Antibody Fv design against ribosomal protein bL21

The target was bL21 from Chloroflexota, a protein of the large ribosomal subunit. The sequence used may cover only one domain of it.

Target sequence: MKKDLYAIIETGGKQYKVSPGDKVEVDFLNVGNGKDVELEKVLFIADSGDQIIGKPVVEKAKVTATCLEESKGEKVIVFKYKNKVRYRRKKGHRQLFSKLEIRDIIKPDGKAMSKPKKAKATAGGNS

The site lay mostly on strands, taking in target residues G34 to D36, E38, K62, T64 to T66, I102 to D104, I106 and A112, with N33, S114 and K115 in loops. It mixed acidic and basic side chains with threonines and a little hydrophobic surface.

Starting Fv: VH: EVQLVESGGGLVQPGGSLRLSCAASGFTFSDYGMSWVRQAPGKGLEWVANILYKGTTTYYLDSLKGRFTISRDNAKNSLYLQMNSLRAEDTAVYYCARKDSNGYGYLDPWGQGTLVTVSS VL: DIQMTQSPSSLSASVGDRVTITCRASQGNSKRLAWYQQKPGKAPKLLLYAASSLQSGVPSRFSGSGSGTDFTLTISSLQPEDFATYYCQQEYNFRFTFGQGTKVEIK

Residues are numbered sequentially along each chain, not by an antibody numbering scheme. The structures and binding effects described here, however reasonable they look, were computed and not measured. Each candidate was made from the reference, meaning the best design up to that point, and compared with it.

Candidate 1. Heavy-chain T57Y replaced a CDR-H2 threonine that hydrogen-bonded to target E38 and K62. Predicted affinity fell sharply, and the starting design remained the reference. The model could not place the variant with confidence, so its contacts were unknown. Tyrosine keeps a hydroxyl but carries it much farther from the backbone, on a bulky ring that probably did not fit where the threonine had.

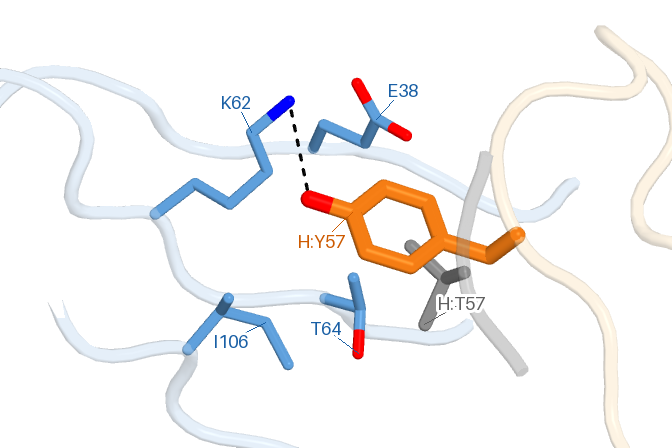
Heavy-chain T57Y beside target E38, K62, T64 and I106, with the old side chain in gray, the new one in orange and target residues in blue. Each close-up shows one of several predicted models, with close polar atoms joined by dashes; only those that persist from model to model count as bonds in the text.

Candidate 2. Heavy-chain L52N, also in CDR-H2, put an amide in place of a leucine that lay against target E38. The edit was expected to hurt badly and was dropped. No dependable pose emerged. Even a charged residue such as glutamate has a nonpolar stem, and leucine may have covered it in a way that the similarly sized but polar asparagine could not.

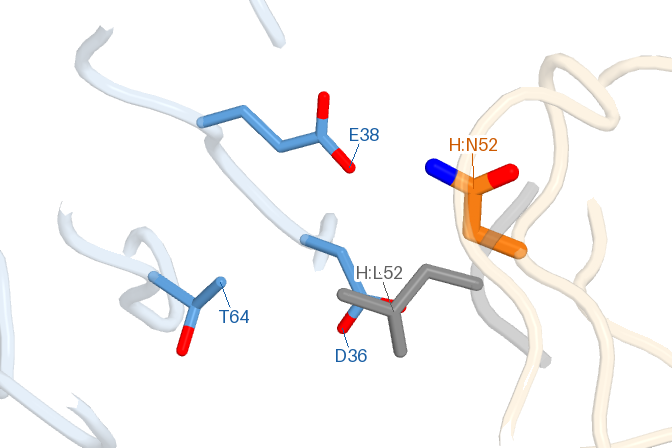
Heavy-chain L52N with target D36, E38 and T64.

Candidate 3. Heavy-chain Y59K was combined with light-chain F94Y. The CDR-H2 tyrosine had hydrogen-bonded to target T64 and D104 and rested on D104, while the CDR-L3 phenylalanine had sat against target D36, T64 and R103. By the model, this candidate was far less likely to bind, and neither edit was kept. Its position on the target was uncertain. Lysine could in principle pair with D104 but gave up the ring's flat surface, and the added hydroxyl at light-chain 94 may have lacked room. Either edit, or both, could have been responsible.

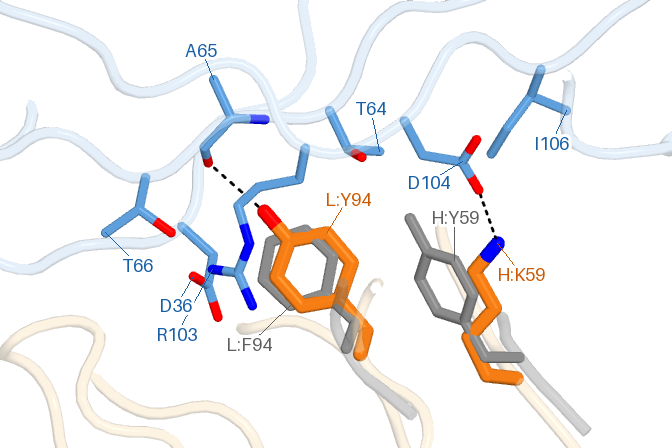
Heavy-chain Y59K and light-chain F94Y among target D36, T64, R103 and D104.

Candidate 4. Light-chain F94G, on its own, removed the side chain that contacted target D36, T64 and R103. The result was a steep fall in predicted affinity, so the reference stood. The model settled on no clear binding arrangement. Glycine would leave a hollow where the ring had spanned neighboring target strands, and it may also have loosened CDR-L3.

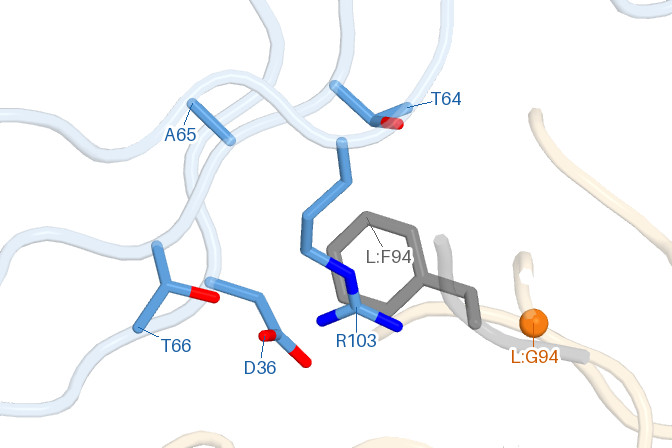
Light-chain F94G with target D36, T64, A65, T66 and R103.

Candidate 5. Light-chain R32Y changed a CDR-L1 arginine that formed a salt bridge with target E101 but also lay close to the like charge of target R103. Predicted affinity rose, and this candidate became the reference. The tyrosine hydrogen-bonded to E101. It likely helped by keeping a polar link to the glutamate while removing the repulsion from R103. A salt bridge can be a poor bargain when the same charge has an unfavorable neighbor.

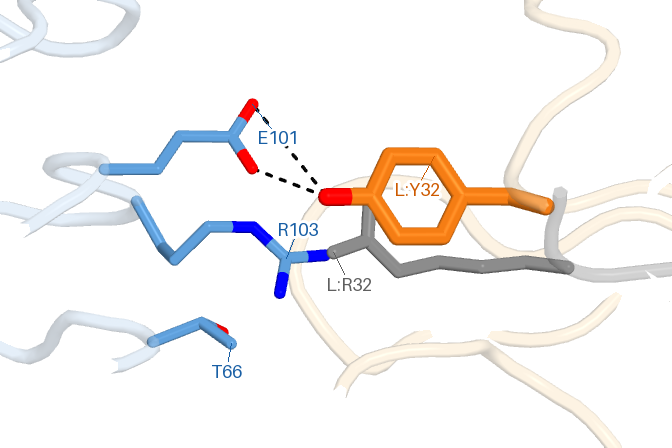
Light-chain R32Y near target T66, E101 and R103.

Candidate 6. Light-chain F94L substituted a branched aliphatic side chain for the ring, which in this reference touched target D36 and R103. It was expected to hurt considerably and was not carried forward. The complex could not be modelled reliably. Taken with the glycine result, this suggested that hydrophobicity alone was not enough, and that the size and flat face of phenylalanine mattered.

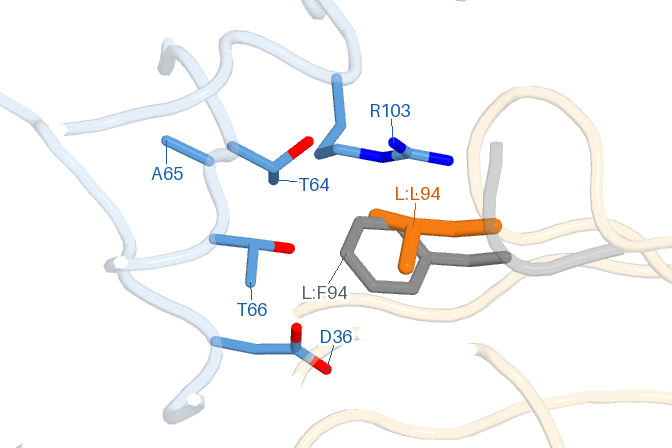
Light-chain F94L with target D36, T64, A65, T66 and R103.

Candidate 7. Heavy-chain T57S removed only a methyl group from the threonine that hydrogen-bonded to target E38 and K62. The model rated the variant much less likely to bind, and threonine was retained. There was no trustworthy pose to inspect. Serine could offer the same hydroxyl, so the methyl may have supplied packing or held that hydroxyl in the proper orientation. With both a larger and a smaller residue faring poorly, the position appeared to need a close fit.

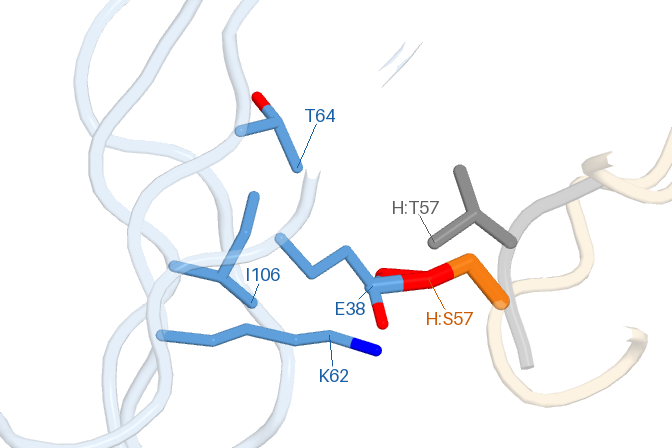
Heavy-chain T57S with target E38, K62, T64 and I106.

Candidate 8. Heavy-chain G103D added an acidic side chain to a CDR-H3 glycine whose backbone hydrogen-bonded to the backbone of target G34. Predicted affinity dropped a long way, and the edit was discarded. The variant's placement was unresolved. Glycine permits close approach and backbone angles that other residues resist, so aspartate may have crowded the contact or reshaped the loop.

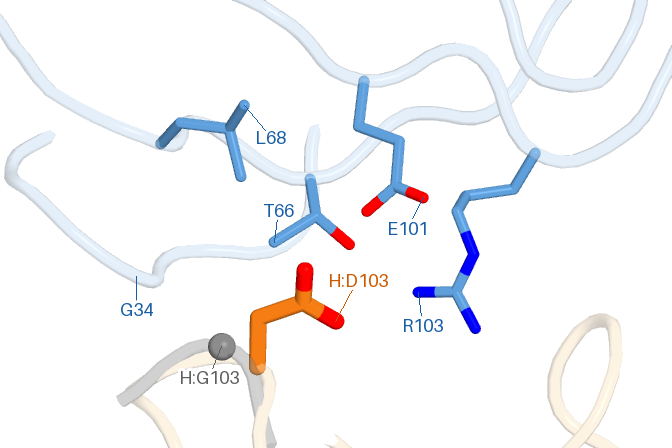
Heavy-chain G103D, laid onto the earlier design's pose, with target G34, T66, L68, E101 and R103.

Candidate 9. Heavy-chain D31E was paired with light-chain K31A. The CDR-H1 aspartate had made a salt bridge and a backbone hydrogen bond with target K35, and in this reference the CDR-L1 lysine had a salt bridge with target E101. Together the edits were expected to help, and both entered the new reference. The glutamate kept the backbone hydrogen bond but not the salt bridge, the alanine had no consistent contact with the target, and light-chain F94 regained its packing on target T64. These changes did not readily explain the gain, since salt bridges were lost. Less positive charge in CDR-L1 may have suited the region around target R103, but neither edit was tested alone.

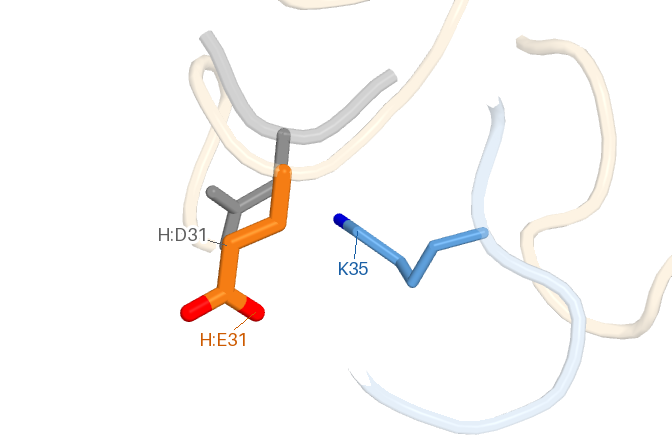
Heavy-chain D31E with target K35.

Candidate 10. Heavy-chain N102T altered a CDR-H3 asparagine that only grazed target G34. By the model, binding became far less likely, and the reference was unchanged. No convincing pose was found, and so faint a contact did not account for the size of the loss. One possibility was that asparagine supported a turn that the beta-branched threonine disfavored, displacing the adjacent heavy-chain G103.

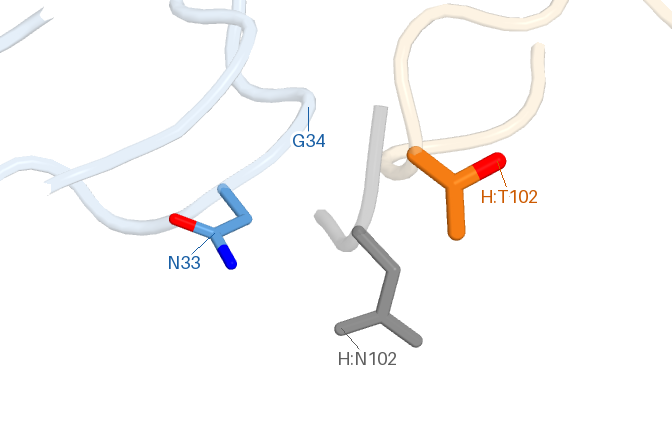
Heavy-chain N102T next to target N33 and G34.

Candidate 11. Light-chain E91Y exchanged the CDR-L3 glutamate that formed a salt bridge with target R103 for a neutral aromatic residue. Predicted affinity fell heavily, so the glutamate stayed. The model gave no firm picture of the complex. The likely costs were the loss of a countercharge for R103 and the extra bulk of the ring. Unlike the arginine replaced in candidate 5, this residue had no like-charged target neighbor among its contacts.

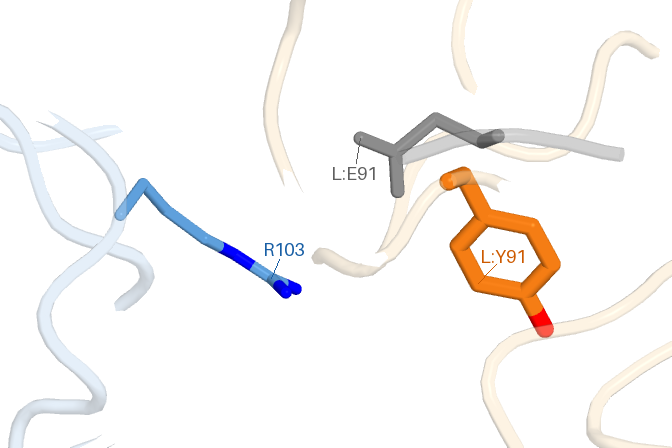
Light-chain E91Y with target R103.

Candidate 12. Heavy-chain Y53R replaced a CDR-H2 tyrosine that, in this reference, rested on target D36. Predicted affinity rose greatly, and the candidate took over as the reference. The arginine packed along target K35 and D36, formed a salt bridge with D36, and made hydrogen bonds with it involving the backbone of each residue. Heavy-chain E31 gained a salt bridge with K35, while heavy-chain K99 lost its salt bridge with D36 and light-chain Y32 lost its hydrogen bond to target E101. Arginine's long stem and charged tip apparently combined packing, hydrogen bonding and charge pairing well enough to outweigh those losses.

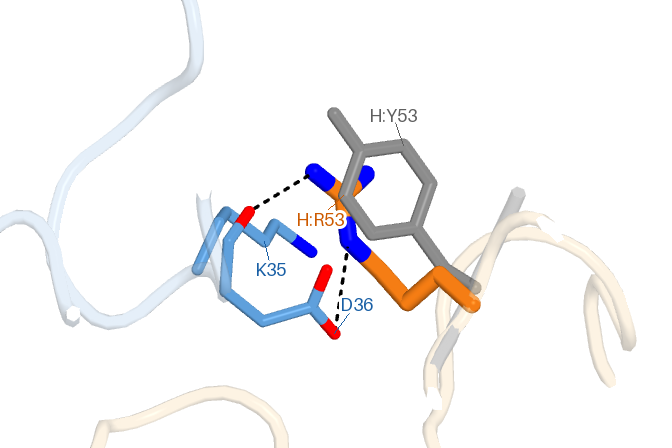
Heavy-chain Y53R with target K35 and D36.

Candidate 13. Heavy-chain T57Y and light-chain F94L were applied together. By now the threonine packed against target T64 and I106 as well as hydrogen-bonding to E38 and K62, and the phenylalanine contacted target D36, T64, A65 and R103. The pair was expected to hurt severely and was set aside. The model could not say where the variant sat. Each edit had fared poorly alone on an earlier reference, and heavy-chain R53 evidently did not compensate for the two combined.

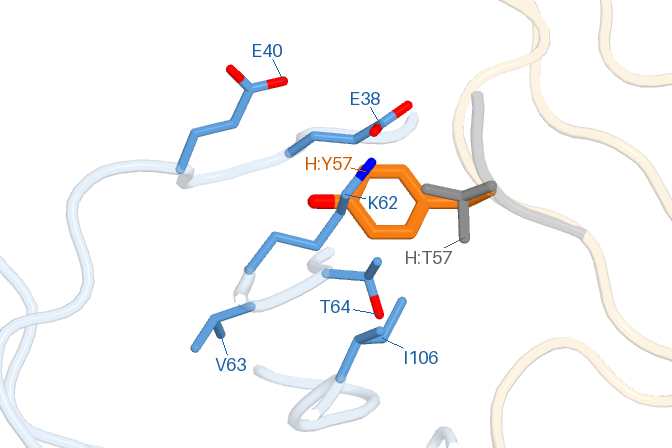
Heavy-chain T57Y, laid onto the earlier design's pose, with target E38, K62, T64 and I106.

Candidate 14. Heavy-chain R53L put leucine in place of the arginine that lay along target K35 and D36 and held D36 through a salt bridge and hydrogen bonds. The variant was much less likely to bind, by the model, and arginine was kept. Leucine made only marginal contact with D36. Heavy-chain K99 recovered its salt bridge with D36, but heavy-chain E31 lost its own with K35. Since both leucine and tyrosine trailed arginine, the position seemed to reward reach and positive charge over nonpolar bulk.

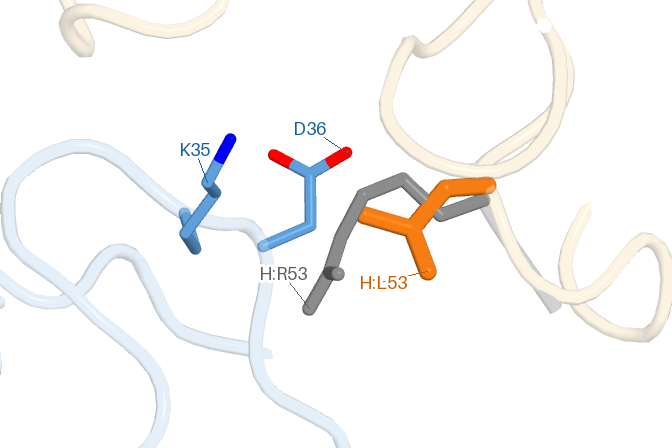
Heavy-chain R53L with target K35 and D36.

The best design overall was candidate 12, carrying heavy-chain D31E/Y53R and light-chain K31A/R32Y. Its interface was modelled with confidence, and its predicted affinity was far above that of the starting design.

Final Fv: VH: EVQLVESGGGLVQPGGSLRLSCAASGFTFSEYGMSWVRQAPGKGLEWVANILRKGTTTYYLDSLKGRFTISRDNAKNSLYLQMNSLRAEDTAVYYCARKDSNGYGYLDPWGQGTLVTVSS VL: DIQMTQSPSSLSASVGDRVTITCRASQGNSAYLAWYQQKPGKAPKLLLYAASSLQSGVPSRFSGSGSGTDFTLTISSLQPEDFATYYCQQEYNFRFTFGQGTKVEIK

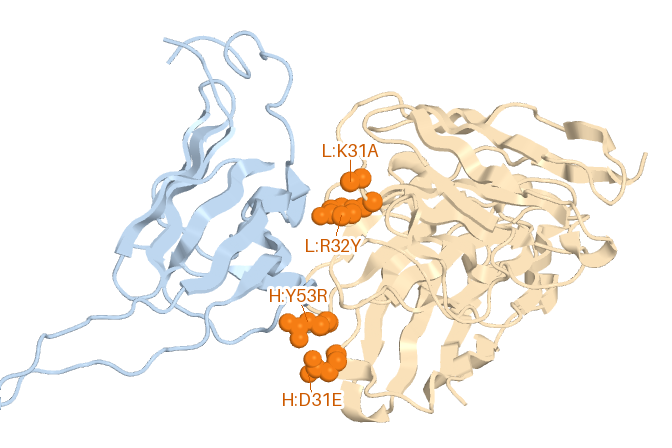
The whole final complex, with the target in pale blue, the binder in pale orange and the side chains that differ from the start as orange spheres.

The predictions favored an interface built largely on CDR-H2 and CDR-L3, with opposite charges facing key target residues: arginine at heavy-chain 53 for D36 and glutamate at light-chain 91 for R103. Heavy-chain E31 paired with target K35, though its separate contribution was not established. Between the charges, the model preferred closely fitting side chains: leucine at heavy-chain 52 over target D36, E38 and T64, threonine at heavy-chain 57 for E38 and K62, and phenylalanine at light-chain 94 across D36, T64, A65 and R103. Heavy-chain Y59 hydrogen-bonded to target T64 and D104 but was never varied alone. In CDR-H3, the predictions favored retaining heavy-chain N102 and G103 beside target G34.

They argued against positive charge in CDR-L1 close to target R103, and against neutral replacements for heavy-chain R53 or light-chain E91. They also discouraged resizing or adding polarity to the close-packed residues, where even the loss of a methyl group carried a large predicted cost.